The target was a bacterial DUF1844 domain-containing protein.

Target sequence: MAEETPKQQAQATVYELILYAFNLLTGYAWQAMGYVVNPATGKTEVNLEEAKIAIDCADFLAGKLGDHVEPEVRKEVERVLRDLKLNYVSRSAEASKEA

Starting nanobody (VHH), numbered sequentially along the chain: QVQLQESGGGLVAAGGSLRLSCAASGNLYRFLDLGWYRQAPGKERELVASIGLLGSTNYADSVKGRFTISRDNAKNTVYLAMASLKPEDTAVYYCAARSLFSPDSPPPLTGEYNYWGQGTQVTVSS

The predicted pose of the binder on its target:
Amino acid sequence: MAEETPKQQAQATVYELILYAFNLLTGYAWQAMGYVVNPATGKTEVNLEEAKIAIDCADFLAGKLGDHVEPEVRKEVERVLRDLKLNYVSRSAEASKEA
Amino acid sequence: QVQLQESGGGLVAAGGSLRLSCAASGNLYRFLDLGWYRQAPGKERELVASIGLLGSTNYADSVKGRFTISRDNAKNTVYLAMASLKPEDTAVYYCAARSLFSPDSPPPLTGEYNYWGQGTQVTVSS
């Protein structure tokens, strides 16, 4: 690890910033698939177009992490993405049947 | 359910040292960041130190050079090593965390910490 000793402030790297952005986008994707209430309206709402955009962006960001994160971190990020993608496919299938 | 449990508080003379521990019931790799907050009597809760998933740290100006935050992912524990303690460090110290998002335990989208411990008292006598 190339970080300074813990007695002084260690700055966030771009990879840590990517993880924060990933969390924001994946959180929105769950909301846009109707699994989490929209705090502005108090309702669950579905917007699969926006969910896909958020998932695609989160996936792109995760792809930049590589060996810059510990394998355990990479596994957790990959698990979150896998769960999102599986649920997106399921929600898309439901929407097609309603249409 | 993630639970956070603080320990290591107590009474200490000025100039002394304490190490606070925060044990998580879950895997620390699921947290984007963890932090220590404190609340002194009659004051608002303030961030003391935080540590990110990849090891970045941030400290309040009042504790820089005296306090050190660290994490031991194998033990699912975050530490706050406090040295050169002053009476003004007297407060209840809280452990807090922000998790990676999941539909069964979603963190708030506003970036706020969504898990909190019950607190541990630190009292520094002059």
């Amino acid at each position: 690890m190339a970080e300074e000793t813990p007695k002084q402030q260690a700055q966030a790297t771009v990879y840590e910033l990517i993880l924060y952005a990933f969390n924001l986008l994946t959180g929105y994707a769950w909301q846009a698939m109707g699994y989490v209430v929209n705090p502005a309206t108090g309702k669950t709402e579905v917007n699969l177009e926006e969910a896909k955009i958020a998932i695609d962006c989160a996936d792109f960001l995760a792809g930049k992490l590589g060996d810059h994160v510990e394998p355990e971190v990479r596994k957790e990020v990959e698990r979150v993405l896998r769960d999102l993608k599986l649920n997106y496919v399921s929600r898309s299938a439901e929407a097609s049947k309603e249409a | 359910q993630v639970q956070l449990q603080e320990s290591g508080g107590g009474l200490v003379a000025a100039g002394g040292s304490l190490r606070l521990s925060c044990a998580a019931s879950g895997n620390l790799y699921r947290f984007l960041d963890l932090g220590w907050y404190r609340q002194a009597p009659g004051k608002e809760r303030e961030l003391v130190a935080s540590i990110g998933l990849l090891g970045s740290t941030n400290y309040a100006d009042s504790v820089k050079g005296r306090f050190t935050i660290s994490r031991d992912n194998a033990k699912n524990t975050v530490y706050l090593a406090m040295a050169s303690l002053k009476p003004e460090d007297t407060a209840v110290y809280y452990c807090a965390a922000r998790s990676l998002f999941s539909p069964d335990s979603p963190p708030p989208l506003t970036g706020e910490y969504n898990y909190w411990g019950q607190g541990t008292q630190v009292t520094v006598s002059s």

All structures and binding outcomes here were predicted by computer, not measured.

Round 1 combined p.Tyr29Arg in CDR1 with p.Pro103Trp in CDR3, and came out behind the starting design in the prediction. Binder Tyr29 had hydrogen-bonded to target Glu70 and rested against Glu72 and Val73, while binder Pro103 had lain against target Trp30. The variant could not be placed reliably, so its contacts were unknown. Arginine may look suited to an acidic patch, but it gives up the tyrosine ring, and tryptophan needs much more room than proline. Either could have been the problem.

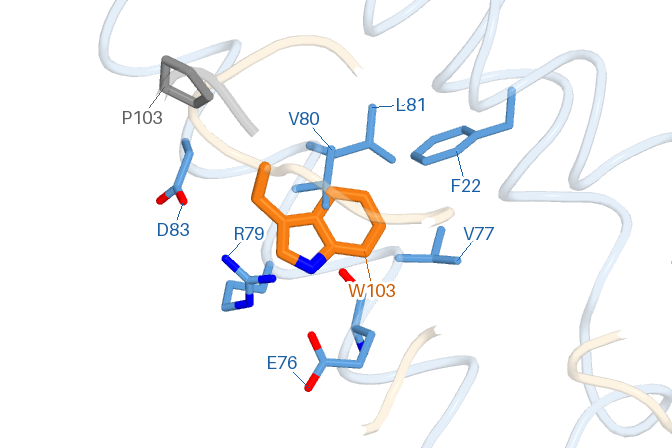
The p.Pro103Trp variant laid onto the earlier pose near target Phe22, Glu76, Arg79 and Val80, with the old side chain gray, the new one orange and target residues blue. Throughout, dashed lines are the polar contacts of just the one model drawn; the text counts only contacts that most of the models share.

Round 2 paired p.Leu54Tyr in CDR2 with p.Pro103Gly, giving what was expected to be a weaker binder. Binder Leu54 had nestled among target Tyr15, Glu16, Leu19 and Val69, with its backbone hydrogen-bonded to Glu16. No dependable model of the new complex emerged. A larger, more polar tyrosine may have fitted that mostly hydrophobic site poorly, or glycine may have loosened CDR3 and removed its contact with target Trp30.

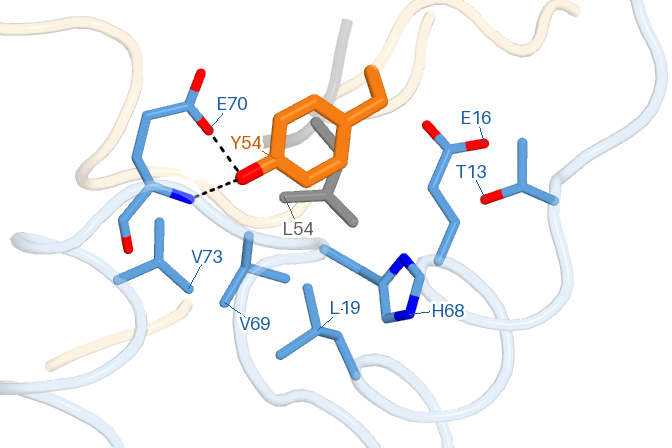
The p.Leu54Tyr mutation with target Glu16, Leu19, Val69 and Val73.

In round 3, p.Tyr29Arg and p.Ser56Leu together fell behind in the prediction. Binder Ser56, in CDR2, had touched target Ala12 and hydrogen-bonded to Glu16, a bond that a leucine side chain cannot make. The variant's position on the target was uncertain. Arg29 had now appeared in two losing variants, which made it a suspect without isolating it.

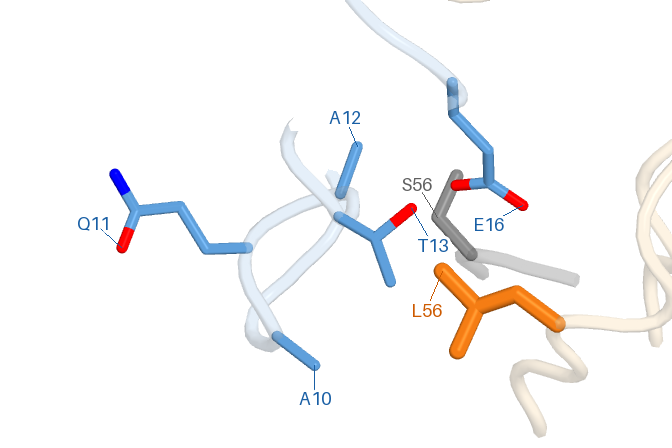
The p.Ser56Leu mutation with target Ala10, Ala12 and Glu16.

Round 4 tried p.Arg30Leu in CDR1 and p.Phe101Leu in CDR3, and weaker binding was expected. Binder Arg30 had formed a salt bridge with target Glu76, although it also sat near the like charge of target Arg79. Binder Phe101 had covered target Gly27, Trp30 and Val36, with a backbone hydrogen bond to Asn23. Losing the salt bridge may have cost more than easing the repulsion saved, but without a trustworthy structure that remained a guess.

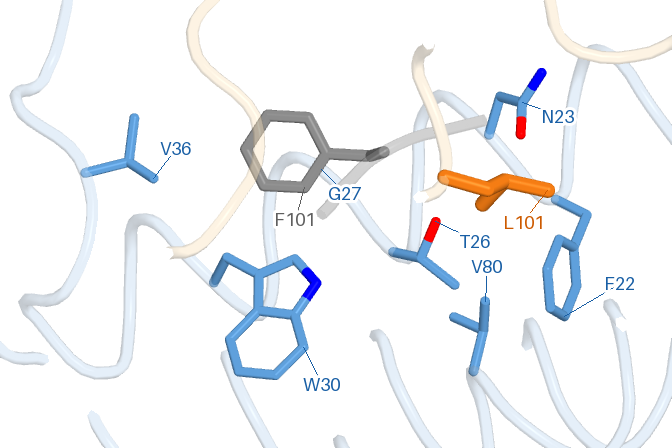
The p.Phe101Leu mutation with target Asn23, Gly27, Trp30 and Val36.

Round 5 made the single CDR3 mutation p.Ser102Thr, which came out about level in the prediction. The serine had only grazed target Trp30, and threonine brushed both Trp30 and Arg79. Elsewhere, binder Arg98 lost its contact with target Tyr20. An extra methyl group at the fringe of the interface seemed to matter little, and the starting design remained the running best.

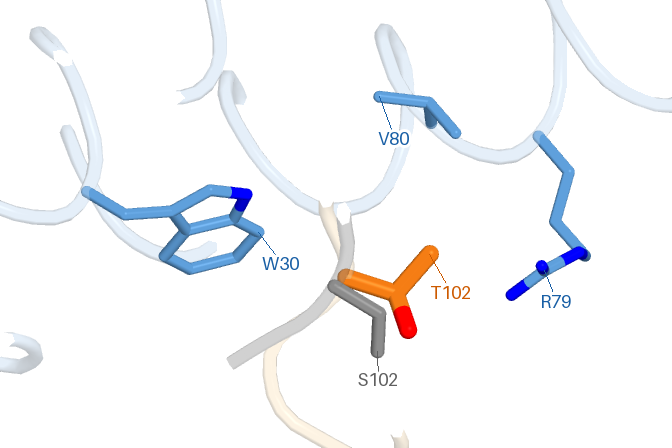
The p.Ser102Thr mutation with target Trp30, Arg79 and Val80.

Round 6 put p.Phe101Leu together with p.Leu109Gly, also in CDR3, and the pair finished behind in the prediction. Binder Leu109 had lightly touched target Leu24, Gly27, Tyr28 and Gln31, next to the surface under binder Phe101. The variant gave no reliable binding geometry. Glycine would remove that hydrophobic cover and make the loop more flexible, though its effect could not be separated from that of Leu101.

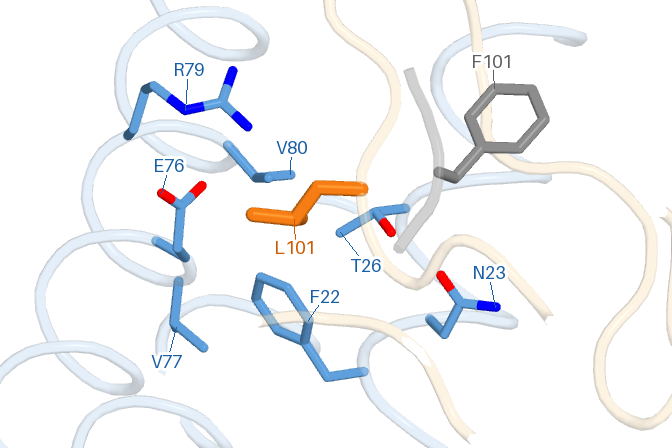
The p.Phe101Leu variant laid onto the earlier pose, with target Phe22, Asn23, Thr26 and Val80.

Round 7 tested p.Phe101Ala alone, and it came out far ahead in the prediction. Alanine kept the backbone hydrogen bond to target Asn23 and sat against Thr26, giving up the ring's contacts with Gly27, Trp30 and Val36. Binder Ser99 gained a backbone hydrogen bond to target Asn23, and binder Tyr29 added packing against target Glu70, while binder Arg98 let go of target Tyr20.

A plausible reading was that a small side chain let CDR3 settle better against the target helix. The earlier leucine may still have been too bulky, or may have been dragged down by its partner mutations. The Ala101 design became the running best.

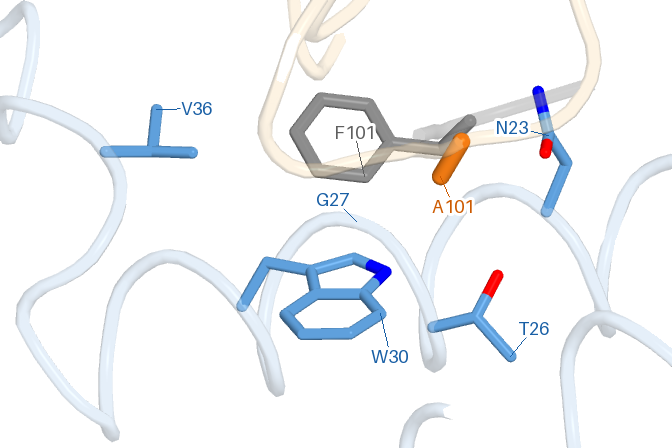
The p.Phe101Ala mutation with target Asn23, Thr26, Gly27, Trp30 and Val36.

Round 8 added p.Ser102Thr and p.Pro103Arg, and the result was expected to be a stronger binder. Where the proline had packed against target Trp30, arginine lay against both Trp30 and Tyr35 and hydrogen-bonded to Asn87. Arginine suits such a site because its long chain and flat guanidinium group can rest on aromatic rings while donating hydrogen bonds. Binder Thr102 again only skimmed target Trp30 and Arg79. Its earlier neutral result pointed toward Arg103, although arginine was not tested alone. Both mutations were carried forward.

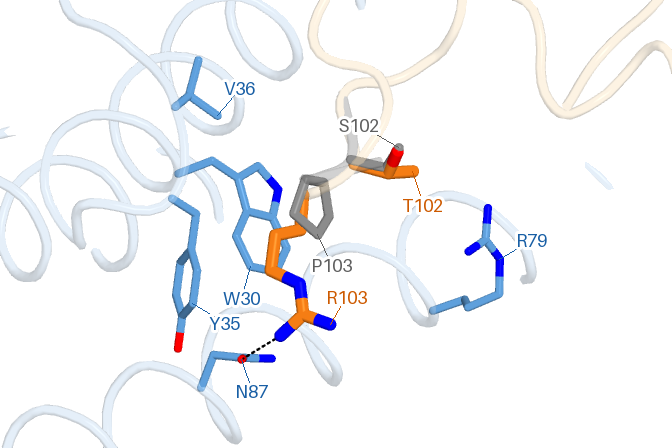
The p.Pro103Arg and p.Ser102Thr mutations with target Trp30, Tyr35, Arg79 and Asn87.

In round 9, p.Tyr59Asn in CDR2 and p.Leu100Phe in CDR3 left the prediction essentially unchanged. Binder Leu100 had leaned on target Glu76, and phenylalanine extended this to Leu19, Phe22, Val77 and Val80. However, binder Tyr59 had rested on target Gln8 and Gln9, and asparagine found no lasting partner. Also lost were binder Ser56's backbone hydrogen bond to target Glu16, binder Asn58's bond to target Gln9, and binder Ala101's contact with target Thr26. The gains and losses may have cancelled, and neither mutation was kept.

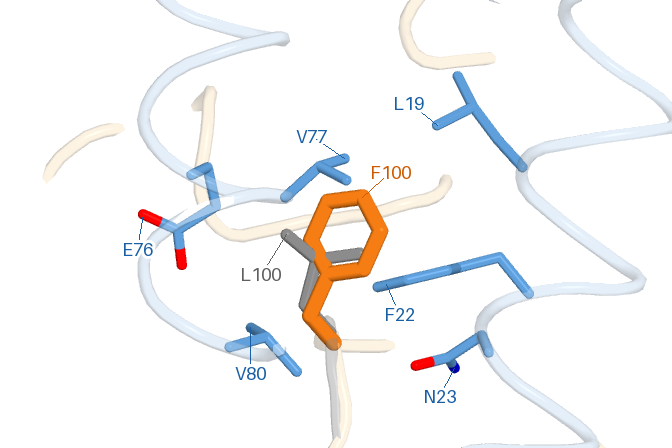
The p.Leu100Phe mutation with target Leu19, Phe22, Glu76, Val77 and Val80.

Round 10 introduced p.Pro107Arg and p.Gly111Leu in CDR3, and a much weaker binder was expected. Position 107 traded a glancing contact with target Asn23 for one with Gly27, and position 111 had no stable contact before or after. The contacts did not explain so large a drop. Proline and glycine both have unusual backbone preferences, so replacing them may have disturbed the loop's shape.

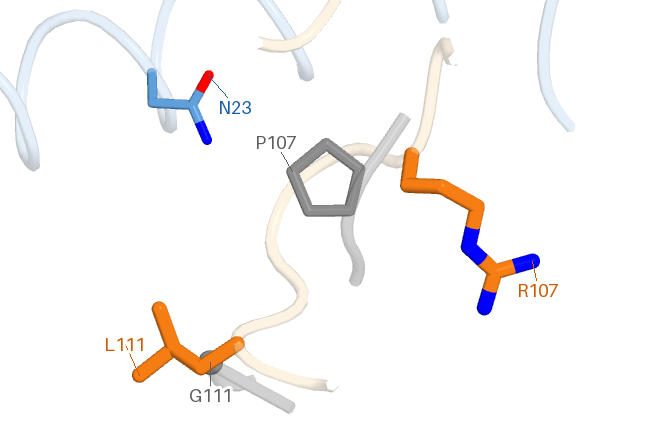
The p.Pro107Arg and p.Gly111Leu mutations with target Asn23.

Round 11 changed CDR1 with p.Tyr29Thr and p.Leu32Phe, and landed far behind in the prediction. Binder Tyr29 had spanned target Glu70, Glu72 and Val73, and binder Leu32 had fitted against target Leu19, Tyr20 and Asn23. The new complex could not be modelled with confidence. Threonine was probably too short to reproduce the tyrosine's contacts, and phenylalanine may have crowded the helix, but neither was isolated.

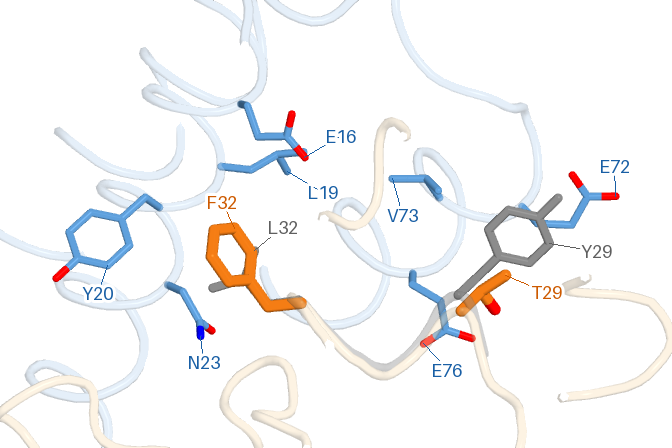
The p.Leu32Phe and p.Tyr29Thr mutations with target Leu19, Tyr20, Asn23, Glu72 and Val73.

Round 12 brought p.Ser99Ala and p.Thr110Pro into CDR3, and the variant was expected to bind far more weakly. Binder Ala99 retained the backbone hydrogen bond to target Asn23, and Pro110 met target Leu24, whereas the threonine had made no steady contact. Binder Leu100 also reached target Phe22, and binder Pro107 reached target Val36 and Pro39. Against that, binder Ser56, Asn58 and Ala101 lost the same interactions as in round 9. The pattern suggested a shifted fit in which the extra packing did not make up for what was disturbed.

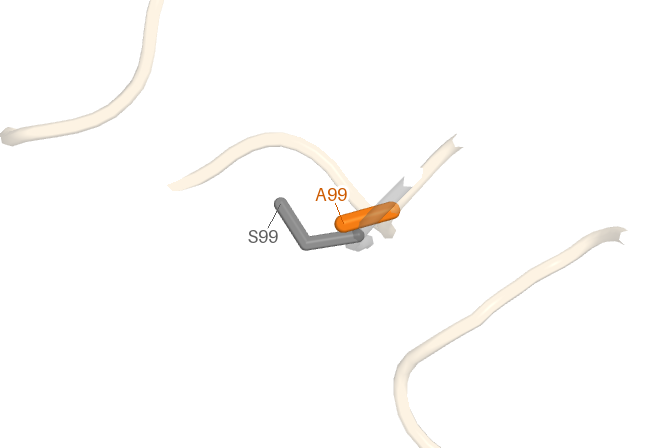
The p.Ser99Ala mutation, with no target residue near enough to be drawn.

Round 13 took p.Thr110Pro by itself, and it trailed the running best in the prediction. Neither residue at position 110 held onto the target, but binder Ala101 lost its contact with target Thr26, perhaps because proline constrained the loop. The drop was smaller than in round 12, implying that p.Ser99Ala had added to the damage there.

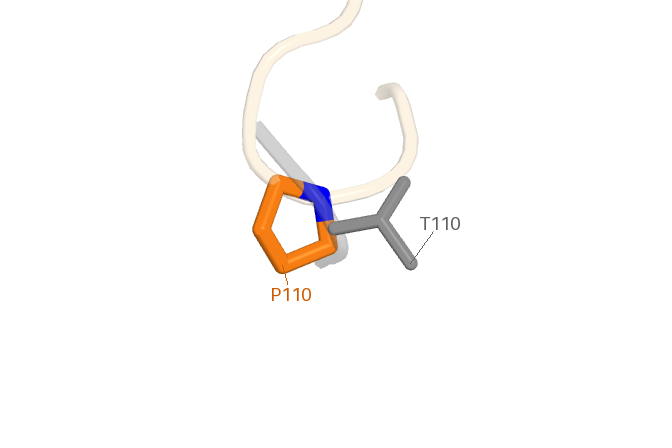
The p.Thr110Pro mutation, with no target residue within drawing range.

Round 14 combined p.Asp33Glu in CDR1 with p.Pro106Ala in CDR3, and came out ahead in the prediction. Glutamate preserved the aspartate's hydrogen bond to target Tyr20 but not its packing there. Alanine only grazed target Val36, where proline had sat more firmly, and binder Asn58 lost its hydrogen bond to target Gln9. These changes did not account for the gain. A longer acid might have made its bond with less strain, or alanine might have relaxed CDR3. Both mutations joined the running best.

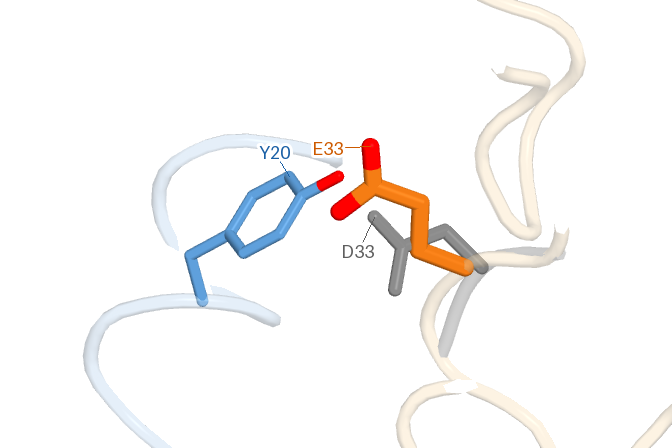
The p.Asp33Glu mutation with target Tyr20.

Round 15 repeated p.Ser99Ala and p.Thr110Pro on this new background, and the prediction put the pair far behind. The backbone bond from position 99 to target Asn23 survived, and position 110 stayed without a steady partner. Binder Leu100 moved from target Glu76 to Asn23, binder Ala101 lost a backbone hydrogen bond to target Trp30, and binder Leu109 came away from target Leu24. With the losses falling on neighbouring residues, Ser99 and Thr110 seemed to support the loop's conformation, possibly through their hydroxyl groups.

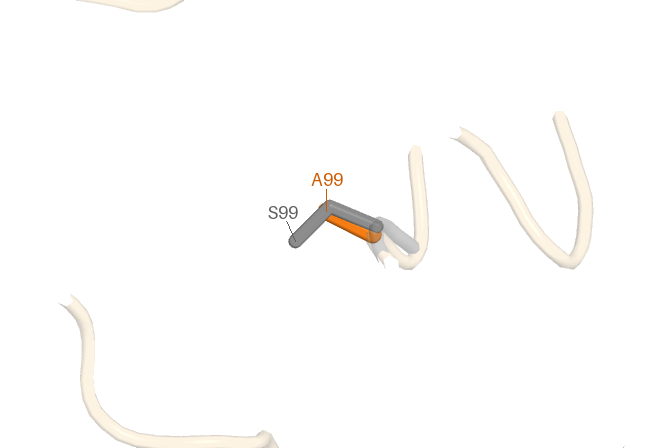
The p.Ser99Ala mutation, with no target residue close enough to appear.

Round 16 paired p.Pro107Arg with p.Thr110Pro, for an expected weaker binder. Arginine brushed target Gly27 and Val36 in place of the proline's light touch on Asn23. Binder Pro110 gained contact with target Leu24, and binder Arg98 with target Tyr20, but binder Leu109 lost its hold on target Leu24 and Tyr28. Pro110 may have displaced a neighbour better suited to that hydrophobic patch. Neither mutation was retained.

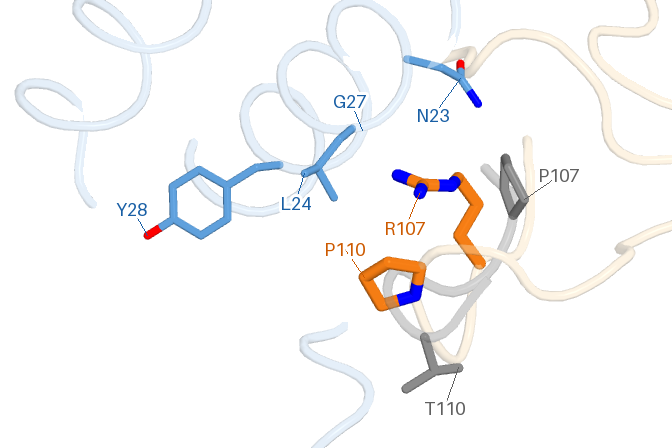
The p.Pro107Arg and p.Thr110Pro mutations with target Asn23, Leu24, Gly27 and Tyr28.

The best design overall was the one from round 14, carrying p.Asp33Glu, p.Phe101Ala, p.Ser102Thr, p.Pro103Arg and p.Pro106Ala. It came out far ahead of the starting nanobody in the prediction, with a confidently modelled interface.

Final sequence: QVQLQESGGGLVAAGGSLRLSCAASGNLYRFLELGWYRQAPGKERELVASIGLLGSTNYADSVKGRFTISRDNAKNTVYLAMASLKPEDTAVYYCAARSLATRDSAPPLTGEYNYWGQGTQVTVSS

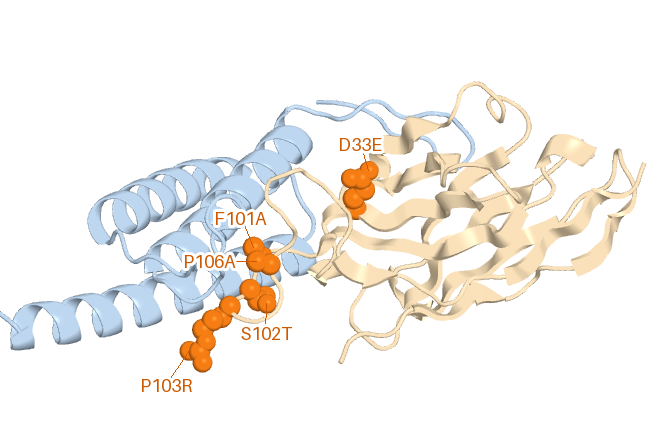
The whole final complex, with the target pale blue, the binder pale orange and the side chains that differ from the start as orange spheres.

Against this target, the predictions most clearly favored a small side chain at binder position 101. In the final design, alanine there sat on target Thr26 while its backbone bonded to Asn23 and Trp30. They also favored a long hydrogen-bond donor, arginine, at position 103, reaching across target Trp30 and Tyr35 to Asn87. That gain came alongside binder Thr102, and Glu33 and Ala106 were likewise supported only as a pair.

Elsewhere, the favored designs kept much of the original chemistry. CDR1 supplied aromatic Tyr29 for target Glu70, Glu72 and Val73, positive Arg30 for target Glu76, and aliphatic Leu32 plus an acid at position 33 around target Tyr20. CDR2 offered hydrophobic Leu53 and Leu54 and small, polar Ser56 around target Glu16, with binder Thr57 bonded to the backbone of target Ala10. In CDR3, Leu109 covered target Leu24, Gly27 and Tyr28.

The predictions argued against phenylalanine at binder position 101, proline at 110 and, in that proline's company, alanine at 99. Replacements of binder Tyr29, Arg30, Leu32, Leu54, Ser56, Pro107, Leu109 and Gly111, and tryptophan or glycine at 103, also lost ground, though only paired mutations tested them. Extra hydrophobic contact did not reliably help, and the predictions appeared to favor a CDR3 that could lie close along the target helix with its backbone hydrogen bonds intact.